# Fitting an antibody to a LytTR-type domain

The surface this antibody Fv covers is a patch of strands, loops and neighboring helical residues on an HTH LytTR-type domain-containing protein from Vagococcus.

Target sequence: MNTYVKVNNHISNATIHFLKNHLYITSHQGYFKGQTISLKCQDIYYVTSTSVFGGKQICFSYENTYYTLYTQGLGMADYFERHLGL

Starting antibody: VH: EVQLQQSGPGLVKPSQTLSLTCAISGDSVSSKGYHWNWIRQSPSRGLEWLGRTYYRISWTNDYAVSVKSRITINPDTSKNQFSLQLNSVTPEDTAVYYCARLTAFRSDSYHRILMDVWGQGTMVTVSS VL: QAVVTQPASVSGSPGQSITISCTGTSSDVGLTYLISWYQQHPGKAPKLIIYEVSKRPSGISYRFSGSKSGNTASLTISGLQAEDEANYYCSSLNKETSFGGGTKVTVL

Predicted structure:
């Protein structure tokens, strides 16, 4: 599933998927191009979901790094919220 | 509306286990988006976060490194409370102990992360 | 380990403004918005006065404001009043919540 992700003030288009209690983020451009980040879902903290025009922003921290998942439409937001326990 | 009521003994002998309980009214200990924390305060060490328990995907516990080998924090959904157990106490564990709720959810178009609800505190003295 | 540093004391006269600093690393202060400030009067639990750097909970006076520049967060109390005499703690809400050592505010 593709969307924009912000990682400590760096925004990129990325592929996001959940597999066996892990969140995988693969950036397609920018500073982290071609890199896959693996996050254990249980170790993600301060998870929030905020409604914005046209979707939701899902914010969290992992190992001192701040993440924002930008969403379009309720289907993508529901997918992220279910897997993050929101 | 949410209130935290602390209970537990105020005097504990060295080497014993300190046990405190925080009862929750106006919300559920298993509510998503709330973290249930224990913090202590002494004149010499100031405010010191000890740990938390919360439910998101499953029950999660996080403990401060300084006490990780001696601490347990447990939720009790049937009584709607959460507890602190600190093993092998010494006089250096003498402090006022607080429970506190951290909120990590949204109620409008804006997220909020804040520790806004605190218990009144329990003075625990560790002495022979 | 203590991640954020505050001055031990600050004083001011009624009606003046004072500022309390909270300094840490980039990961504990500079890059995060999860900075909180608490007021504590003797014998009472800490009271949240600022969260997420600059936000006031409902019921907190406009005289309290927060800001951040680089690795330093600041609490400003304007129009200083006798009731503002208390201890003030900054906090960084990382995986482990960290508190500063506290600042005693004296109203002269």
């Amino acid at each position: 599933m593709n969307t924009y992700v912000k990682v400590n003030n760096h925004i990129s288009n990325a592929t996001i998927h959940f597999l066996k209690n892990h969140l995988y983020i693969t950036s397609h451009q920018g500073y982290f191009k071609g890199q896959t980040i693996s996050l254990k879902c249980q170790d993600i903290y301060y998870v929030t979901s905020t409604s914005v025009f046209g979707g939701k922003q899902i914010c969290f921290s992992y190992e001192n790094t701040y993440y924002t998942l930008y969403t379009q439409g309720l289907g993508m937001a529901d997918y992220f919220e279910r897997h993050l326990g929101l | 509306e949410v209130q935290l009521q602390q209970s537990g003994p105020g005097l504990v002998k060295p080497s014993q286990t300190l046990s405190l309980t925080c009862a929750i009214s106006g919300d559920s200990v298993s509510s998503k988006g709330y973290h249930w924390n224990w913090i202590r305060q002494s004149p010499s060490r100031g405010l010191e976060w000890l740990g938390r328990t919360y439910y998101r995907i499953s029950w999660t516990n996080d403990y401060a490194v300084s006490v990780k080998s001696r601490i347990t924090i447990n939720p009790d959904t049937s009584k709607n409370q959460f507890s602190l157990q600190l093993n092998s106490v010494t006089p250096e564990d003498t402090a006022v102990y607080y429970c506190a709720r951290l909120t990590a959810f949204r109620s409008d178009s804006y997220h909020r992360i804040l520790m806004d609800v605190w218990g009144q505190g329990t003075m625990v003295t560790v002495s022979s | 380990q203590a991640v954020v540093t505050q001055p031990a004391s600050v004083s001011g006269s009624p009606g003046q403004s004072i500022t309390i600093s909270c300094t840490g690393t980039s990961s504990d202060v500079g890059l995060t918005y999860l900075i909180s400030w608490y007021q504590q009067h003797p014998g009472k639990a800490p009271k949240l006065i600022i969260y997420e750097v600059s936000k006031r909970p409902s019921g907190i006076s406009y005289r309290f404001s927060g800001s951040k520049s680089g690795n330093t967060a600041s609490l400003t109390i304007s129009g200083l009043q006798a009731e503002d005499e208390a201890n003030y703690y900054c906090s960084s809400l990382n995986k482990e919540t960290s508190f500063g050592g506290g600042t005693k505010v004296t109203v002269l």

Residues are numbered sequentially along each chain. Every structure here is a computational prediction, and every outcome comes from evaluating its interface, with nothing measured.

At the outset, target Tyr46 lies among heavy His35, Leu102 and Ile113 and light Leu34 and Leu93, and hydrogen-bonds to heavy Arg52. Light Lys95 forms a salt bridge with target Asp43. Each candidate is made from, and compared with, the best design so far: the incumbent.

## Heavy CDR1 and CDR3

What happens when heavy G33S adds a small side chain to CDR-H1? Predicted binding is stronger, and this candidate becomes the incumbent. Neither glycine nor serine holds a steady contact with the target. The pose shifts, heavy Arg56 loses its hydrogen bonds to the backbone of target Cys41 and Ile44, and heavy Ile57 leaves that cysteine. These contacts do not explain the gain.

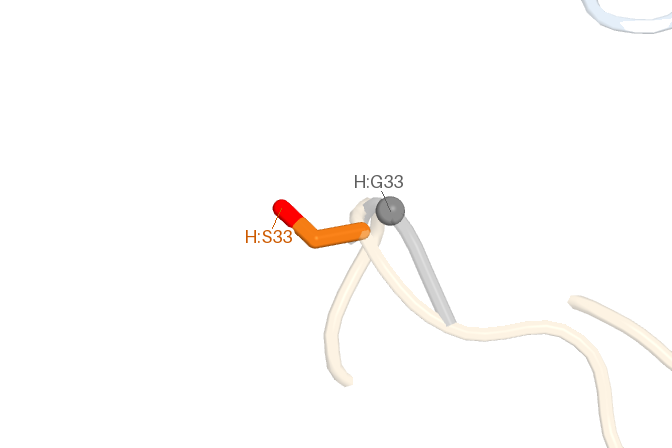
Heavy G33S, with the old binder laid onto the new pose and no target residue near enough to draw; close-ups show old side chains in gray, new ones in orange and target residues in blue. Throughout, dashed lines are the polar contacts of just the one model drawn; the text goes by what most predictions agree on, which may be fewer bonds.

How does CDR-H3 respond to losing a charge through heavy D108S? Predicted binding is about the same, so the incumbent stays. Aspartate hydrogen-bonds to target Gln57 and Tyr70. Serine keeps the bonds to Gln57, rests against target Thr68 and Tyr70, and bonds to target Lys6 through its backbone. A small polar residue seems sufficient in this setting.

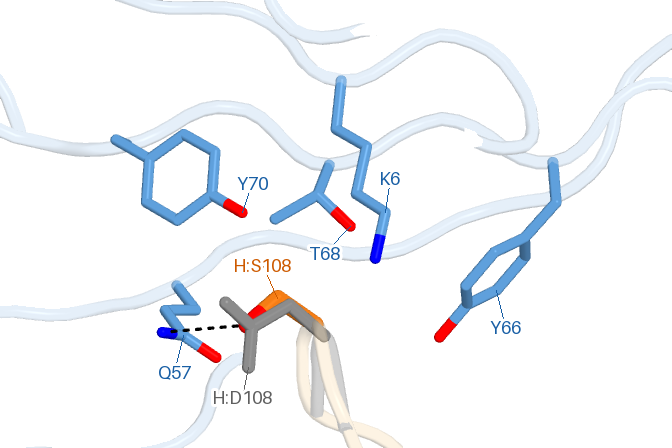
Heavy D108S with target Lys6, Gln57, Thr68 and Tyr70.

What about heavy H111T, further along the loop? It leaves predicted stability essentially unchanged and is not kept. Histidine only grazes target Tyr66 and threonine finds no lasting partner, so there is apparently little to lose.

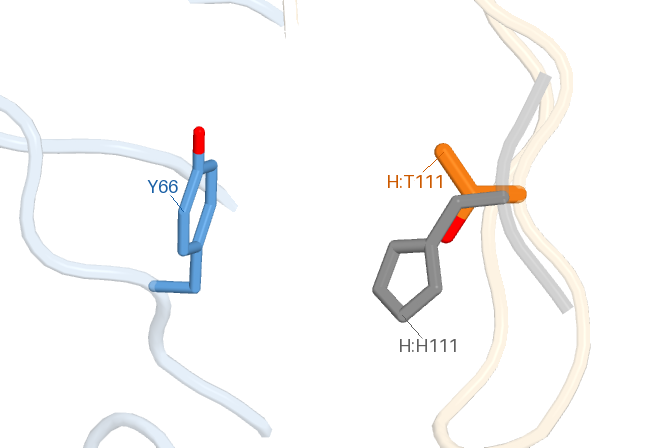
Heavy H111T beside target Tyr66.

What comes of pairing heavy D108H with light L31N in CDR-L1? The pair is predicted to destabilize the complex and is dropped. Histidine gives up aspartate's bonds to target Gln57 and Tyr70 and merely brushes target Ser51. Light position 31 stays marginal, skimming target Asn64 before and both Asn8 and Asn64 after. The lost bonds are the likelier cause, though this candidate cannot separate the mutations.

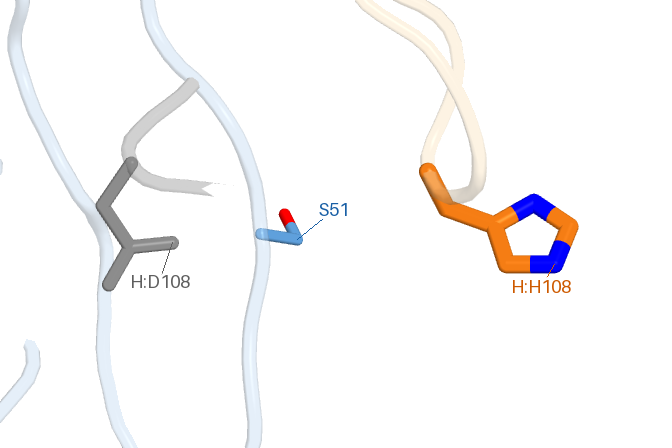
Heavy D108H near target Ser51, with the old binder laid onto the new pose.

And heavy D108L on its own? Predicted binding is weaker, and aspartate remains. Leucine is similar in size but has no polar group, and it exchanges the bonds to target Gln57 and Tyr70 for a faint contact with Thr50. The pose shifts and heavy Arg56 regains its earlier bonds, evidently without making up the difference. The position appears to suit a compact hydrogen-bonding side chain.

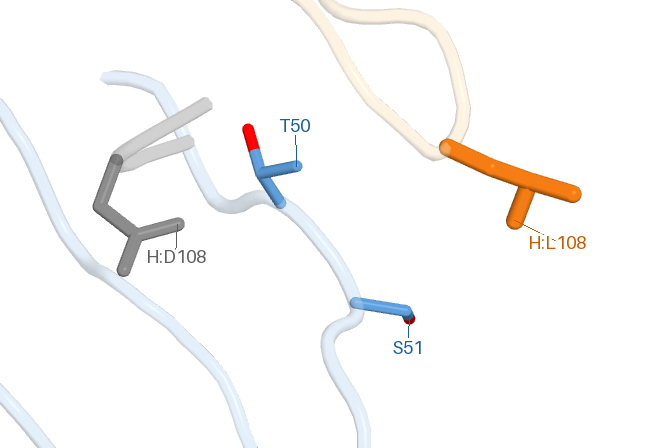
Heavy D108L near target Thr50 and Ser51, with the old binder laid onto the new pose.

## The light loops near target Asn64 and Tyr66

Does removing a hydroxyl from CDR-L1, through light Y33F, make a difference? Predicted binding holds level, and tyrosine is retained. Either ring lies against target Tyr66, suggesting that the ring supplies the contact and the hydroxyl adds little.

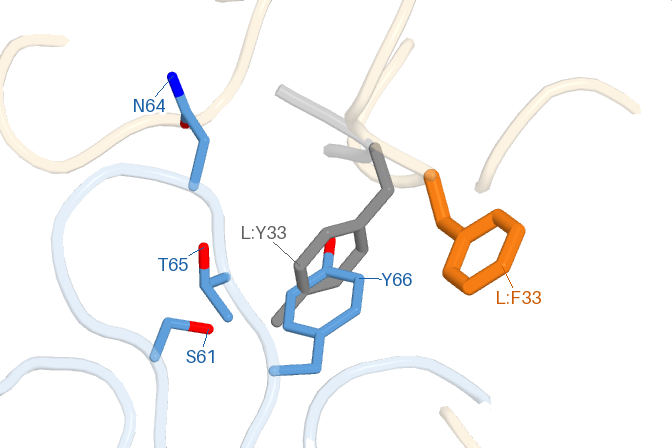
Light Y33F with target Ser61, Asn64, Thr65 and Tyr66.

What if light T32D places a negative charge next door? The complex is predicted to be about as stable as before, so the incumbent stands. Aspartate sits more closely against target Asn64 than threonine does, and heavy Asp108 picks up target Thr68, but the added contact brings no clear benefit.

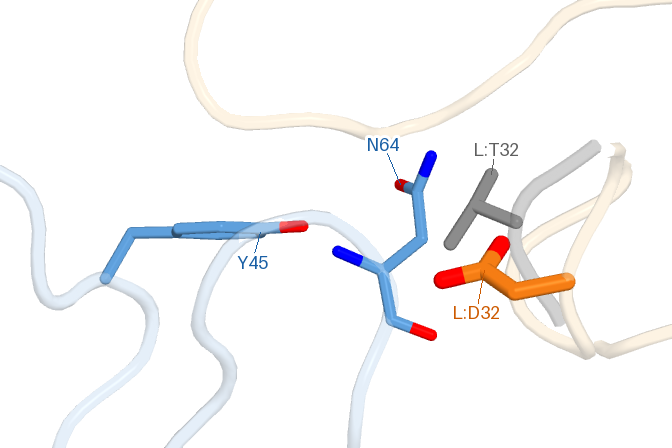
Light T32D with target Tyr45 and Asn64.

How does light N94G, which removes a side chain from CDR-L3, fare? Predicted binding scarcely moves, and the mutation is set aside. In this incumbent, asparagine only skims target Tyr45, Tyr46 and Asn64. Glycine hydrogen-bonds to target Tyr46 through its backbone, an interaction that needs no side chain.

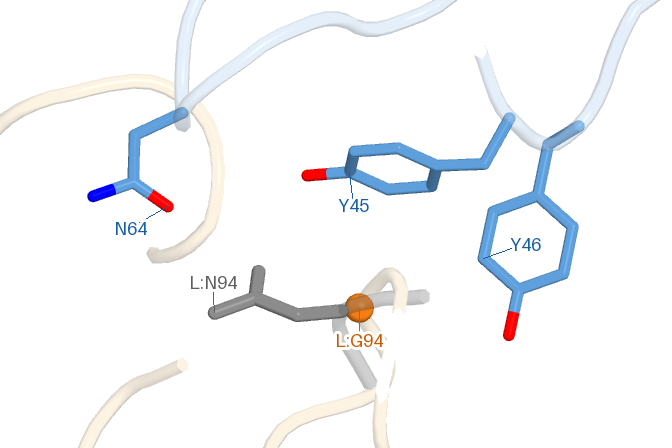
Light N94G with target Tyr45, Tyr46 and Asn64.

## Target Tyr46 and the adjoining strands

What follows when heavy R106Y puts an aromatic ring in CDR-H3? Predicted binding is far weaker, and the candidate is discarded. Arginine lies along target Cys59, Phe60 and Tyr66, hydrogen-bonds to Ser61 and the backbone of Tyr46, and bonds to Thr50 through its own backbone. The tyrosine variant cannot be placed reliably, so its contacts are unknown. A rigid ring plausibly cannot reproduce arginine's flexible reach and hydrogen-bond donors.

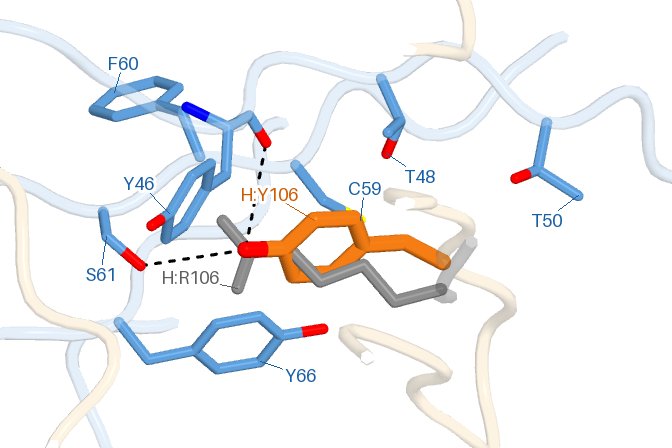
Heavy R106Y with target Tyr46, Thr50, Cys59, Phe60, Ser61 and Tyr66.

What does a tyrosine do in CDR-L1, as light L34Y? It is predicted to stabilize the complex and is carried forward. Leucine touches target Tyr46, whereas the larger ring spans both Tyr46 and Tyr66. Nearby, the backbone of light Tyr33 gains a bond to target Tyr66, while heavy Arg106 bonds to the backbone of target Phe60 and heavy Asp108 meets target Thr68. The benefit may come from both the ring and these adjustments.

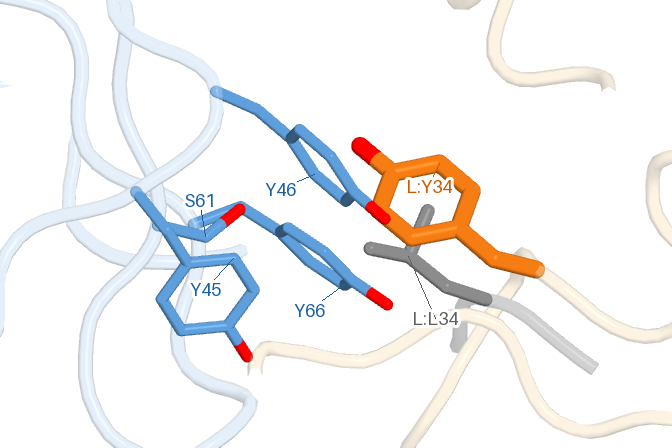
Light L34Y with target Tyr45, Tyr46, Ser61 and Tyr66.

How does light N94G behave on this new incumbent? Here predicted binding is weaker, so asparagine stays. It now hydrogen-bonds to target Asn64, besides bonding through its backbone to target Tyr46, and glycine preserves only the latter. The same mutation probably costs more because the side chain has acquired a partner.

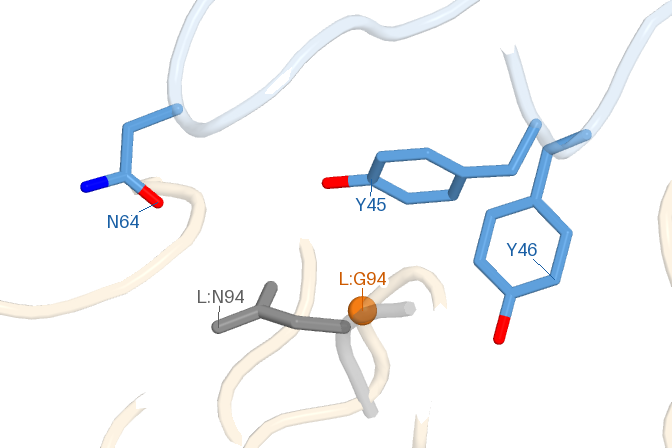
Light N94G beside target Tyr45, Tyr46 and Asn64.

What is the effect of a short polar side chain, as in heavy R106S? The mutation is predicted to destabilize the complex and is rejected. Serine touches target Ser49 and bonds to its backbone, replacing arginine's contacts with Thr50, Cys59, Phe60 and Tyr66. In the shifted pose, heavy Arg52 and light Leu93 gain contacts with target Tyr46, but heavy Asp108 loses bonds to target Lys6 and Gln57. Arginine thus seems to help position its loop as well as itself.

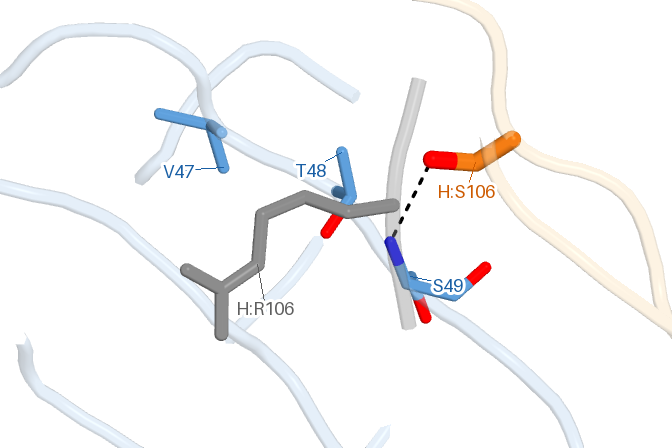
Heavy R106S with target Val47, Thr48 and Ser49, with the old binder laid onto the new pose.

## Across the site, from heavy CDR2 to light CDR3

What happens when heavy I57Y in CDR-H2 arrives together with light Y34S? Predicted binding is stronger, and both mutations enter the incumbent. Isoleucine contacts target Gly85, with a hydrogen bond between their backbones. Tyrosine covers target His83, Leu84 and Gly85 at the end of a helix and bonds to the His83 backbone. Heavy Arg56 recovers its bonds to target Cys41 and Ile44, and heavy Lys32 reaches target Leu86.

Light Ser34, meanwhile, keeps only a trace of contact with target Tyr66, and light Leu93 loses a backbone bond to target Tyr46. This points toward the heavy mutation as the source of the gain, but neither is tested alone.

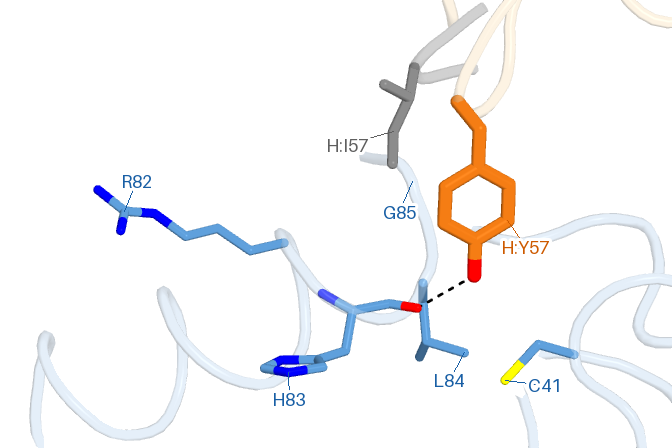
Heavy I57Y with target Cys41, Arg82, His83, Leu84 and Gly85.

How do heavy R106S and D108S fare in combination? They are predicted to destabilize the complex greatly, and neither is kept. Heavy Ser106 retains contact with target Cys59 but none of arginine's hydrogen bonds. Heavy Ser108 just grazes target Gln57, where aspartate engages Lys6, Gln57, Thr68 and Tyr70. A new bond from heavy His111 to target Ser61 does not compensate. The earlier tolerance of D108S may have depended on arginine holding the loop in place.

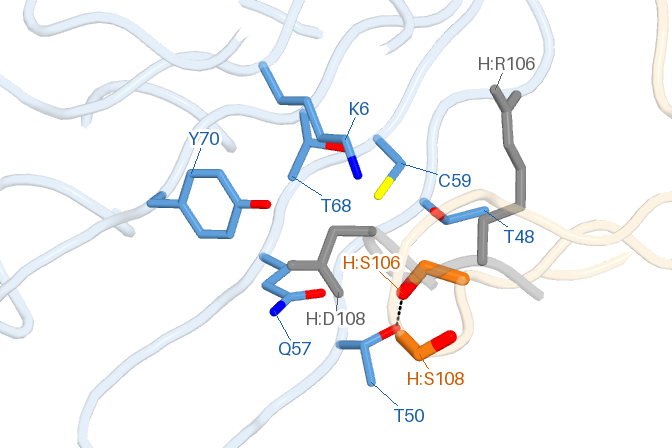
Heavy R106S and D108S with target Lys6, Thr50, Gln57, Cys59, Thr68 and Tyr70.

What about enlarging nearby CDR-H3 residues with heavy A104H and S107Q? Predicted binding is much weaker, so the incumbent is unchanged. Where alanine hardly reaches target Thr48, histidine bonds to it and leans on Tyr46. Glutamine loses serine's faint contacts with target Val52, Gln57 and Cys59. Heavy Arg106 also loses its bond to the target Tyr46 backbone, and heavy Asp108 loses its bond to target Lys6 and its packing against Gln57. Extra bulk at either position may unsettle these neighbors.

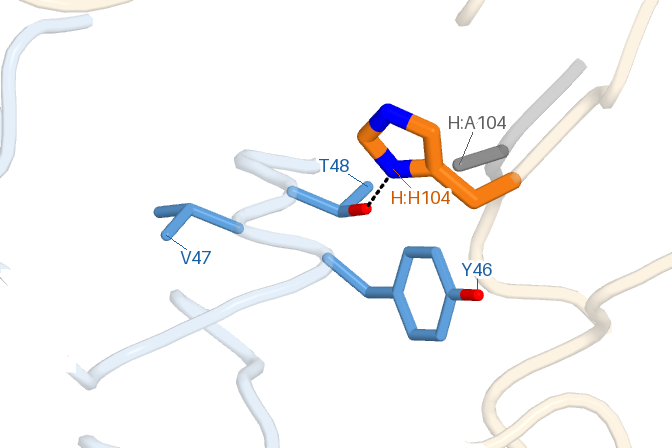
Heavy A104H with target Tyr46, Val47 and Thr48.

What does light L93F change in CDR-L3? Predicted binding is stronger, and the mutation is adopted. Leucine makes only glancing contact with target Tyr46 in the incumbent, while phenylalanine settles against it. The broader aromatic surface probably fills this space better, outweighing a lost contact between heavy Phe105 and target Thr50.

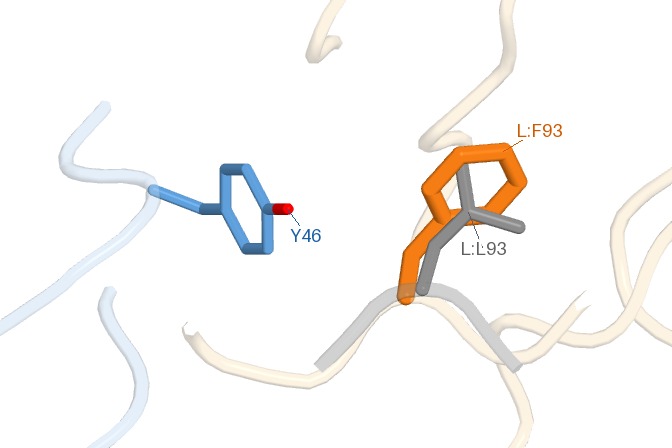
Light L93F beside target Tyr46.

## The whole interface

The best design overall carries heavy G33S and I57Y, light L93F, and serine in place of the original light Leu34. Its predicted binding is far stronger than the starting antibody's, and its interface is modelled with confidence.

Final antibody: VH: EVQLQQSGPGLVKPSQTLSLTCAISGDSVSSKSYHWNWIRQSPSRGLEWLGRTYYRYSWTNDYAVSVKSRITINPDTSKNQFSLQLNSVTPEDTAVYYCARLTAFRSDSYHRILMDVWGQGTMVTVSS VL: QAVVTQPASVSGSPGQSITISCTGTSSDVGLTYSISWYQQHPGKAPKLIIYEVSKRPSGISYRFSGSKSGNTASLTISGLQAEDEANYYCSSFNKETSFGGGTKVTVL

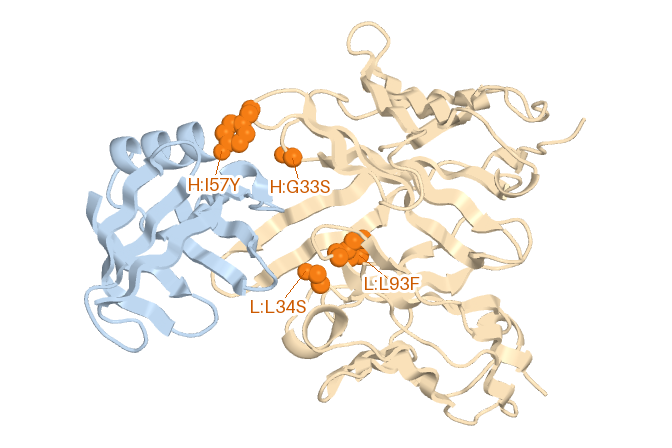
The final complex, with the target in pale blue, the binder in pale orange and side chains that differ from the start as orange spheres.

The predictions favor a binder that encloses target Tyr46 with aromatic and aliphatic side chains, here light Phe93 and heavy His35, Leu102 and Ile113, backed by hydrogen bonds from heavy Arg52 and light Asn94. Alongside, light Lys95 pairs with target Asp43, and a ring at light 33 meets target Tyr66. Heavy Arg56 bonds to exposed target backbone, and tyrosine at heavy 57 covers the helix end, a choice favored in combination with light Ser34. Serine is also preferred to glycine at heavy 33, for reasons the contacts leave open.

Across the target's strands, the predictions favor arginine's length and hydrogen-bond donors at heavy 106 and a small polar residue, such as aspartate, at heavy 108. They argue against replacing that arginine, putting a bulky or nonpolar residue at heavy 108, enlarging heavy 104 and 107 together, or removing the side chain of light Asn94 when it bonds to target Asn64.